The target is the hydrogenase maturation peptidase HycI from a Spirochaetota bacterium, a member of a protease family that trims hydrogenase subunits during assembly. The site combines a positively charged helix face with neighbouring loops, one partly hydrophobic and one rich in glycine.

Target sequence: MGAQCKRLILGIGNPLRSDDAAGSIVARKLKRRGLTSIDAEFMPENYIGVIKRHKPEKIIIVDTCNMALTPGDMRTIPVDTIHRGMFTAHSMPLSEVIQKLQEITPNIMFIGIQPENIEVGGTVSDAVKRAIEQVVELINQENEDTIPML

Starting design, a 68-residue minibinder: SILSLLPPSTKSRLLTAMKKNDDGNGDDDDAEYEVLGEIVKENPEMPMVVYIIYKILKFIYKKYLRKR

Computed backbone of the complex, before any changes:
């Protein structure tokens, strides 16, 4: 895999925590659509090397994010405004992961999906399931830029 | 082995979900995670053990059981 790619999707999610699986599911669905897409689950830092080898021009990150919005709402979040209170705990803070990804390309888009429920042991809520399908279709159609900014 | 910590029927539920995901047109991509979430809920004392077993079964499924 030495060829550059135009867009790389990085899905971040915890499959053990209900709606927090959303980013992983988005990545899996987009991979089935034939896009360059990585399901990082809850360890995105483990995929920085793989991402670097793809030489992407644009990285689209999808994760759940507490934005104090209605469950299932989605926003593009300026990466310089990201802080720990917006996310569940990860082994490395997402801001540090993003800083390392910025060494690969400055063109990073972060899409946050507002969760309803992130309890251990459960399934994805209906609101977040609808958001997943919407994000998948927008990215597949190259219309991700229509997602409102937070 | 770590696999013996879950009943065969529980492990079978995970394998069935993996097959359902493969047989669907992408609409069933979350079947694995739905089943995983149910099993974690049934075994709240060992969520990481359940996850590790899931990953082992996924590896076996992809290597030996998936139709090409």
């Amino acid at each position: 895999m030495g060829a550059q790619c135009k867009r790389l999707i990085l899905g971040i999610g915890n499959p053990l925590r209900s709606d927090d699986a959303a980013g992983s599911i988005v990545a899996r669905k987009l991979k089935r659509r034939g896009l360059t897409s990585i399901d990082a689950e809850f360890m995105p830092e483990n995929y920085i090397g793989v991402i670097k080898r793809h030489k992407p021009e644009k990285i689209i990150i999808v994760d759940t994010c507490n934005m104090a919005l209605t469950p299932g709402d989605m926003r593009t979040i300026p990466v310089d405004t990201i802080h720990r209170g917006m996310f569940t705990a990860h082994s490395m803070p997402l801001s540090e992961v993003i800083q390392k990804l910025q060494e690969i390309t400055p063109n990073i888009m972060f899409i946050g999906i507002q969760p309803e429920n992130i309890e251990v042991g459960g399934t994805v809520s209906d609101a977040v399931k609808r958001a997943i399908e919407q994000v998948v279709e927008l990215i597949n159609q190259e219309n991700e830029d229509t997602i409102p900014m937070l | 082995s770590i696999l013996s910590l879950l009943p065969p029927s529980t492990k079978s539920r995970l394998l069935t979900a993996m097959k359902k995901n493969d047989d669907g047109n992408g609409d069933d991509d979350d079947a694995e995670y739905e089943v995983l979430g149910e099993i974690v809920k049934e075994n709240p004392e060992m969520p990481m053990v359940v996850y590790i077993i899931y990953k082992i079964l996924k590896f076996i499924y992809k290597k030996y059981l998936r139709k090409r």

All structures and outcomes here are computed, not measured. Each round makes substitutions in the parent sequence, the best design so far, and is ranked against it.

Q: Binder G37, in helix 2, grazes target G121 and G122, while binder Y54, in helix 3, hydrogen-bonds to target R28. What does G37Y+Y54E do?

A: The variant ranks far lower and cannot be placed reliably on the target. A tyrosine ring may not fit where glycine lay against the loop, though the change at 54 could also be responsible.

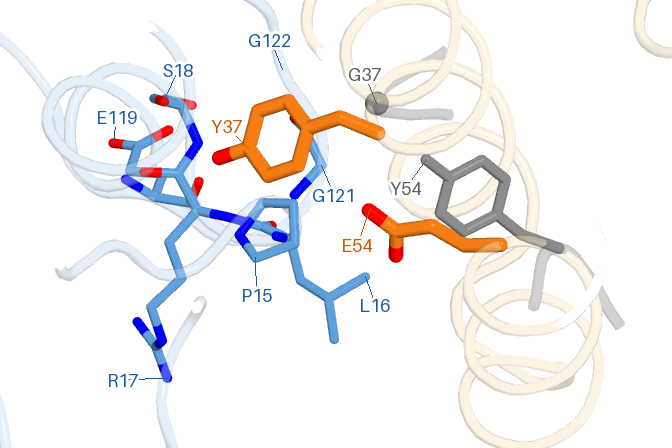
G37Y+Y54E laid onto the parent's pose near target P15, L16, G121 and G122, with old side chains gray, new ones orange and target residues blue. In every panel, a dashed line is a polar contact in that particular model; a bond that most other predictions lack is treated as absent in the text.

Q: Binder N21, in helix 1, makes a backbone hydrogen bond to target R32. How does N21S fare?

A: It ranks about level, and the parent stays. Serine keeps the bond, as might be expected of a contact made through backbone.

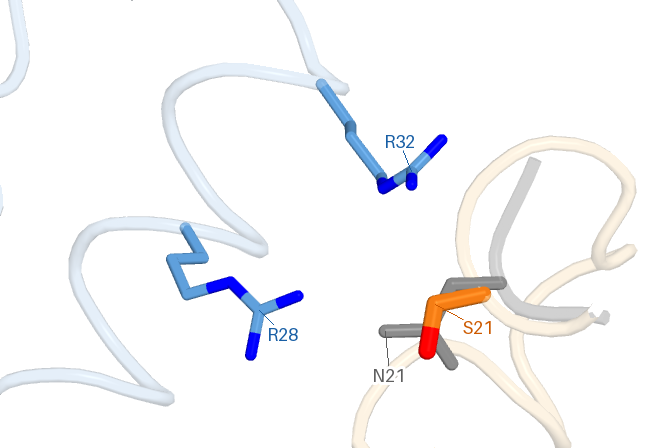
N21S near target R28 and R32.

Q: Binder D27 is a loop residue with no stable target contact, and binder E32, in helix 2, forms a salt bridge with target R28. What about D27R+E32D?

A: This ranks higher and becomes the parent sequence. The shorter D32 keeps the bridge, and binder R27 makes no lasting contact. Binder D29 gains a backbone hydrogen bond to target R28, and binder Y33 now rests against target E41. The acidic loop may settle better, but neither substitution can be credited alone.

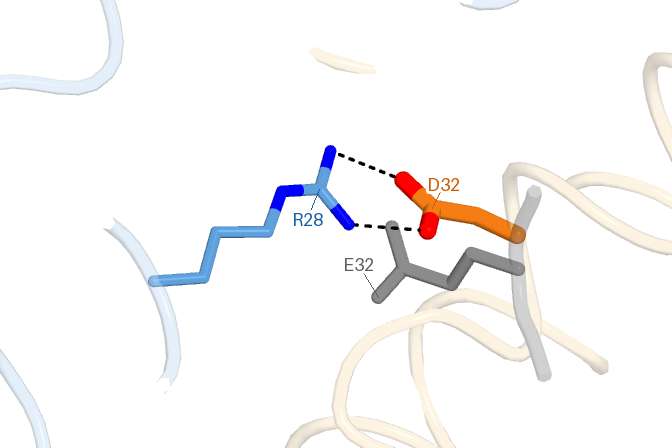
E32D beside target R28.

Q: Binder L36, in helix 2, lies against target P15 and L16, and binder K55, in helix 3, forms a salt bridge with target E41. What follows from L36I+K55A?

A: The design ranks much lower, with no dependable placement. Isoleucine branches close to the backbone and may fit the hydrophobic patch poorly, while alanine cannot pair with a charge. Either could explain the drop.

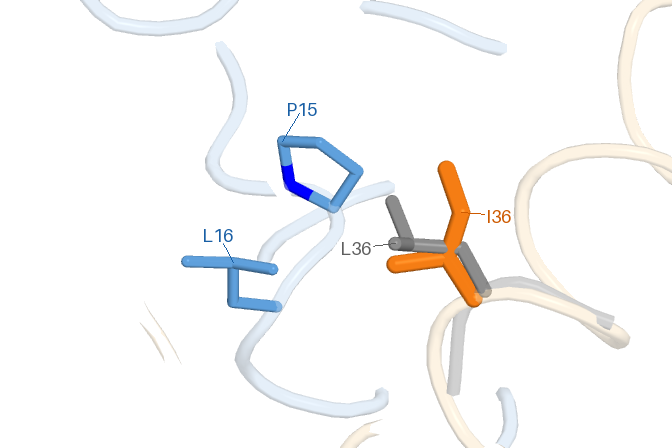
L36I laid onto the parent's pose beside target P15 and L16.

Q: In binder helix 3, M48 brushes target L16 and F42. Binder Y51 contacts target P15, L16, E41 and F42 and hydrogen-bonds to E41. Where does M48L+Y51M land?

A: Far lower, and the modelled binding position is uncertain. Methionine has neither tyrosine's flat ring nor its hydroxyl, so Y51M is the likelier cause, although M48L is not cleared.

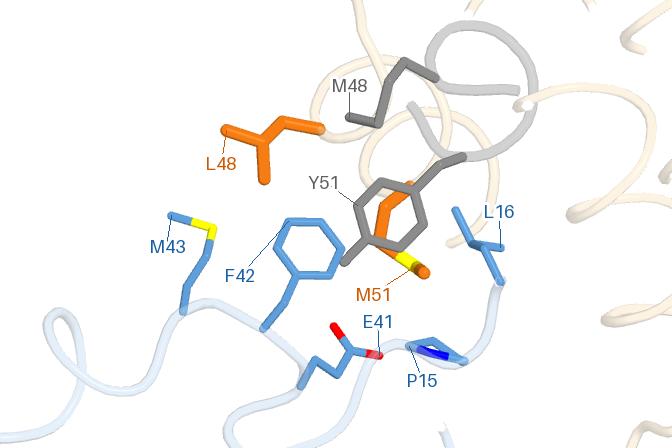
M48L+Y51M near target P15, L16, E41 and F42.

Q: Neither binder N25, in the loop, nor binder V49, in helix 3, keeps contact with the target. What happens with N25D+V49L?

A: The pair ranks higher and is carried forward. Both positions stay out of contact, and binder Y33 loses its packing against target E41, so the contacts do not explain the gain. Leucine suits helices better than valine and might steady the binder's fold.

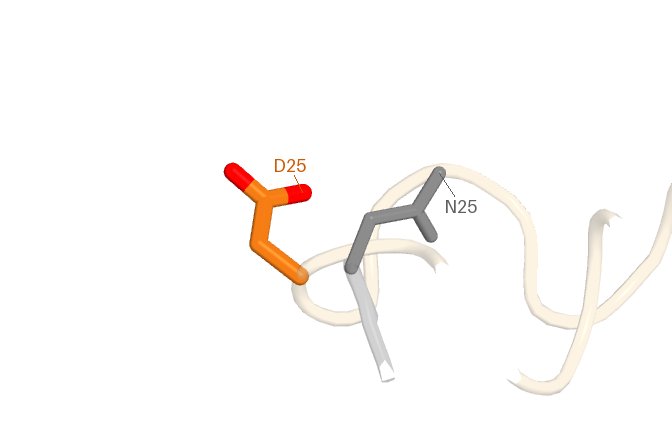
N25D, with no target residue close enough to draw.

Q: Binder D30, in the loop, rests on target I25. Binder M18, in helix 1, and E45, in a later loop, have no regular target partner. How does M18F+D30G+E45K compare?

A: It ranks higher, giving a new parent sequence. G30 only skims target R28, and F18 and K45 remain out of contact. Binder R27 now lies against target R32, and binder D28 packs against target R28 and forms a salt bridge with it. The backbone bonds from binder N21 and D29 disappear, as does binder Y51's contact with target P15. Glycine may let the loop rearrange, though its effect is not separated from the others.

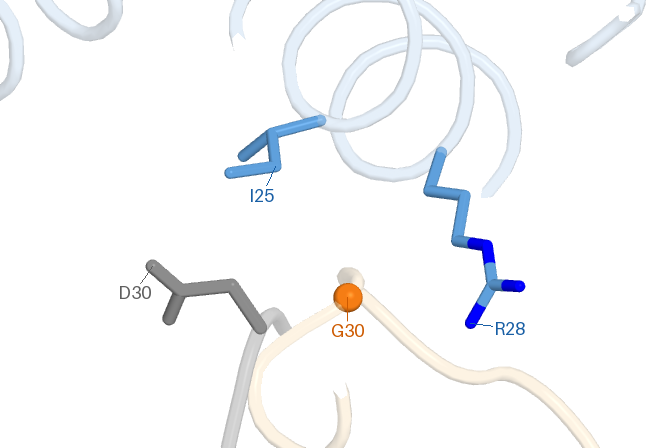
D30G near target I25 and R28.

Q: In this parent, helix 1 residues S12 and N21 both lack a steady hold on the target. What does S12L+N21S bring?

A: A far lower rank. L12 makes no stable contact, and S21 forms a backbone bond to target R32. Binder R27 loses target R32, however, and binder D28 loses both its packing and its salt bridge with target R28. The weakened loop contacts may account for the fall.

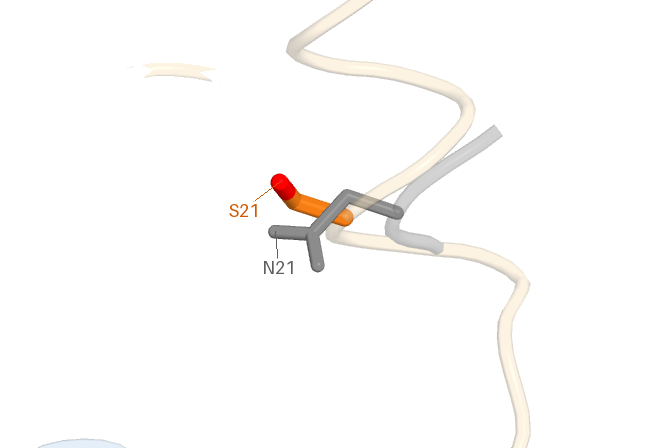
N21S in the S12L+N21S variant, with no target residue close enough to draw.

Q: What if N21S is made alone, again replacing a binder asparagine with no steady target contact?

A: This too ranks far lower. The same backbone bond forms and the same loop contacts vanish, although binder Y51 regains target P15. N21S is therefore enough to cause the drop. It was neutral in the starting design, so its cost plausibly comes from disturbing a loop arrangement that arose later.

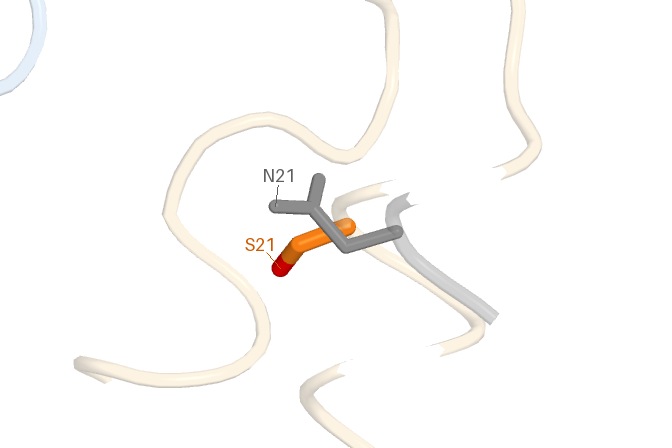
N21S alone, with no target residue close enough to draw.

Q: Binder A17, in helix 1, is out of regular contact with the target, like N21. How does A17V+N21S do?

A: The rank is essentially unchanged, and the parent is kept. V17 makes no lasting contact, S21 bonds to target R32, and binder E38 gains packing against target T123. This time the loop contacts survive. Valine seems to offset the serine, perhaps by altering how helix 1 sits.

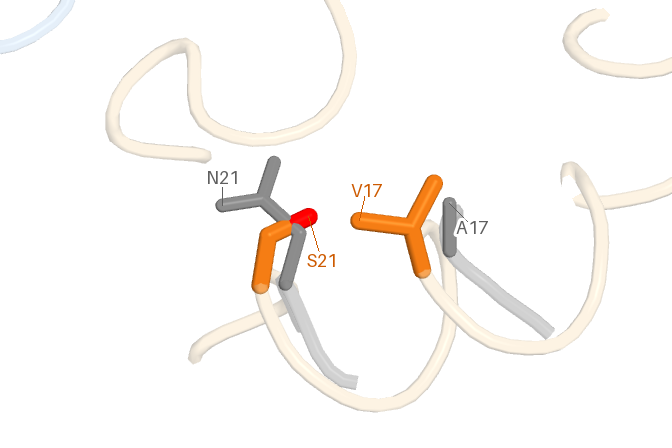
A17V+N21S, with no target residue close enough to draw.

Q: And A17V by itself, at that same non-contacting binder position?

A: It ranks about the same and is not adopted. V17 stays off the target, while binder N21 recovers its backbone bond to target R32. Valine offers no evident benefit alone, and that bond does not track the ranking.

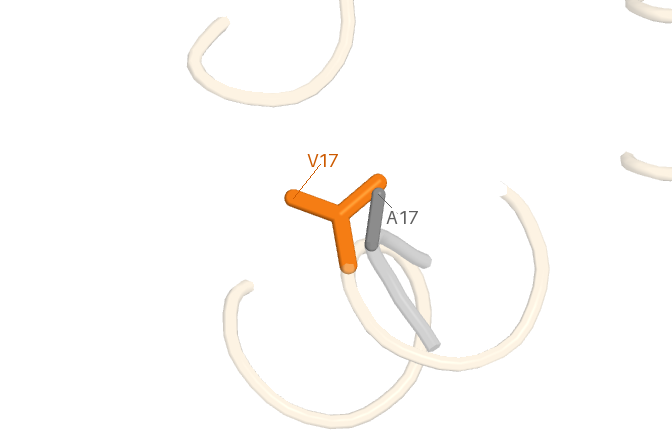
A17V, with no target residue close enough to draw.

Q: Binder D32, in helix 2, forms a salt bridge with target R28. What is the effect of D32N?

A: The variant ranks higher and takes over as the parent sequence. N32 has no stable target contact. Binder R27 leaves target R32 and approaches the like-charged target K31, while packing is lost between binder D28 and target R28 and between binder Y33 and target I25. These changes do not explain the gain. Since binder D28 still pairs with target R28, a second acid may be unnecessary, and removing it could ease repulsion within the binder's acidic stretch.

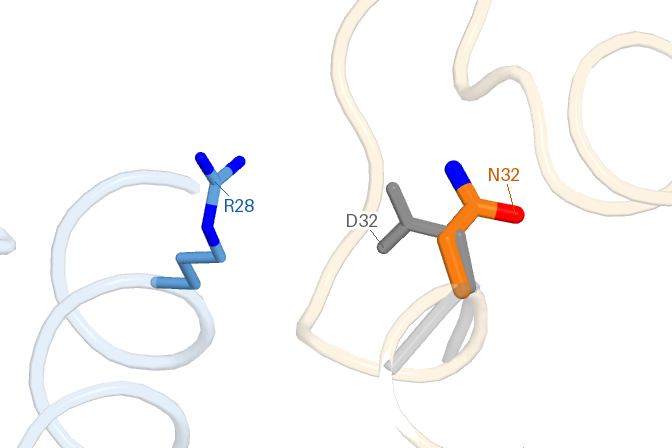
D32N beside target R28.

Q: Binder G30, in the loop, lightly touches target I25 and R28. Binder G37, in helix 2, now shares a backbone-to-backbone hydrogen bond with target G122. What comes of G30D+G37R?

A: It ranks much lower, and the binder shifts on the target. D30 forms salt bridges with target R28 and R32, while R37 hydrogen-bonds to the backbone of target P15 and lies against L16 and G121. Binder R27 moves from target K31 to R32, binder D28 loses its salt bridge, and binder D29 loses its packing on target K29. Arginine's bulk may prevent the close backbone approach that glycine allows, though G30D could contribute.

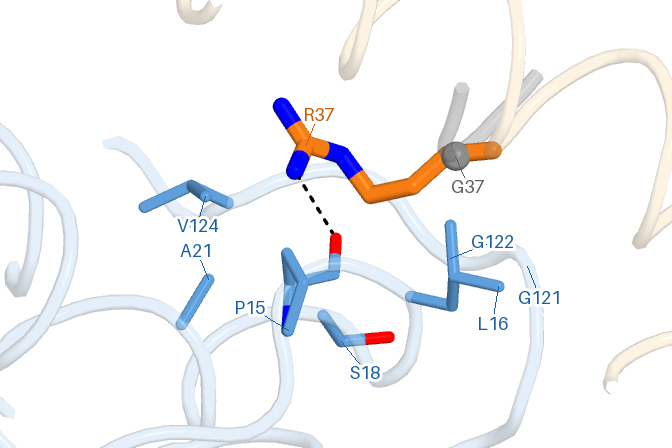
G37R among target P15, L16, G121 and G122.

Q: Binder D28, in the loop, pairs with target R28, and binder G37 bonds to target G122. How does D28E+G37E turn out?

A: The rank falls far lower, and no trustworthy complex emerges. E28 keeps the charge but lengthens the reach. Tyrosine, arginine and glutamate at binder position 37 have each accompanied a large drop, which suggests little room there, although each came with another substitution.

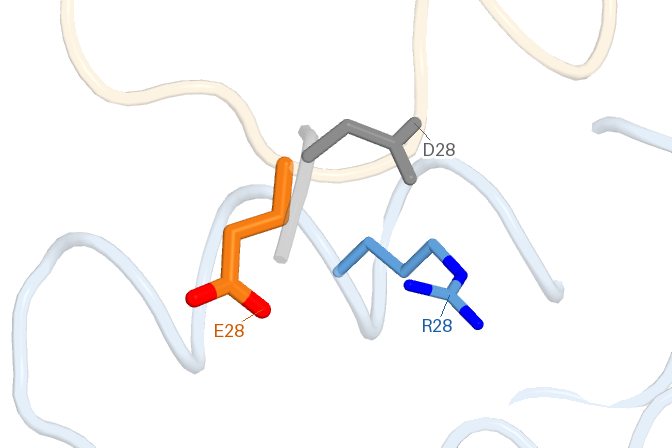
D28E laid onto the parent's pose beside target R28.

Q: Binder Y33, in helix 2, nestles against target P15, S24, R28 and E41 and hydrogen-bonds to R28, D39 and E41. What does Y33W do?

A: On its own it ranks far lower, leaving the binder's position unresolved. Tryptophan is larger and lacks the hydroxyl, so it probably cannot reproduce tyrosine's fit among these polar groups.

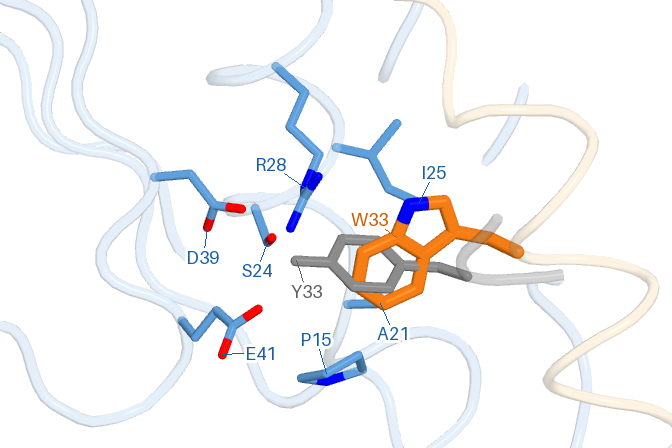
Y33W among target P15, S24, R28, D39 and E41.

Q: Binder loop residue R27 lies against the like-charged target K31. In helix 2, Y33 holds the contacts just described and E38 grazes target T123. What about R27Q+Y33F+E38W?

A: The combination ranks far lower, again without a credible placement. Glutamine removes a like-charge pairing, but phenylalanine removes the hydroxyl at 33 and tryptophan adds bulk at 38. The missing hydroxyl is a plausible cause that fits the Y33W result, though it is not isolated here.

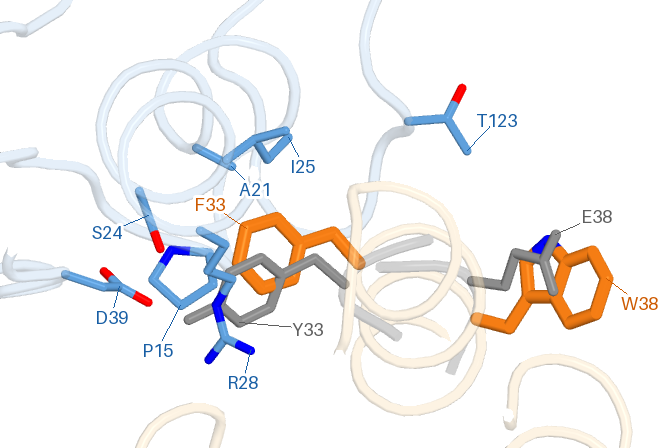
Y33F+E38W near target P15, R28, D39 and T123.

The best design overall is the parent sequence established by D32N: SILSLLPPSTKSRLLTAFKKNDDGDGRDDGANYEVLGEIVKENPKMPMLVYIIYKILKFIYKKYLRKR

It differs from the start by M18F+N25D+D27R+D30G+E32N+E45K+V49L, ranks far higher, and has a confidently predicted interface.

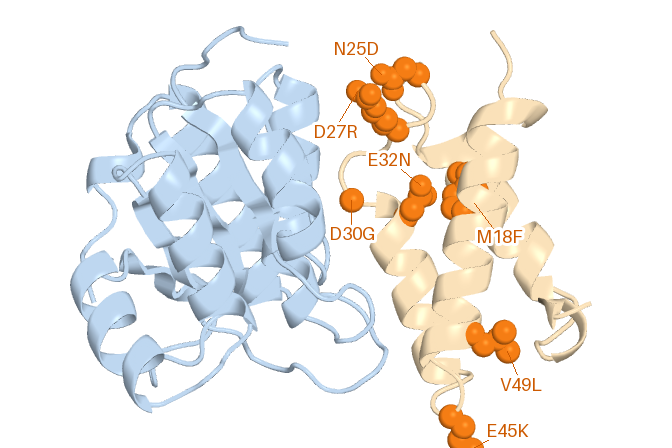
The final complex, with the target pale blue, the binder pale orange and side chains that differ from the start shown as orange spheres.

The predictions favor a binder built around two tyrosines. Binder Y33 supplies a ring against target P15 and S24 and hydrogen bonds to target R28, D39 and E41. Binder Y51 covers target L16 and F42 and also bonds to E41. Beside them, binder L36 fills the hydrophobic patch at target P15 and L16. Along the target's V120 to G122 loop, the favored arrangement is glycine at binder 37, flanked by packing from binder V40, K41 and P47.

Complementary charges line the edges: binder D28 with target R28, binder D29 with target K29 and R32, binder E34 with target K129, and binder K55 with target E41. More salt bridges are not automatically favored, since neutral asparagine outranks aspartate at binder 32 and the best design has glycine at 30.

The predictions argue against tryptophan at binder 33 and against N21S in the rearranged design unless A17V accompanies it. Less certainly, because these changes came in combinations, they discourage bulk at binder 37, removing the hydroxyl at 33, and replacing binder L36, Y51 or K55.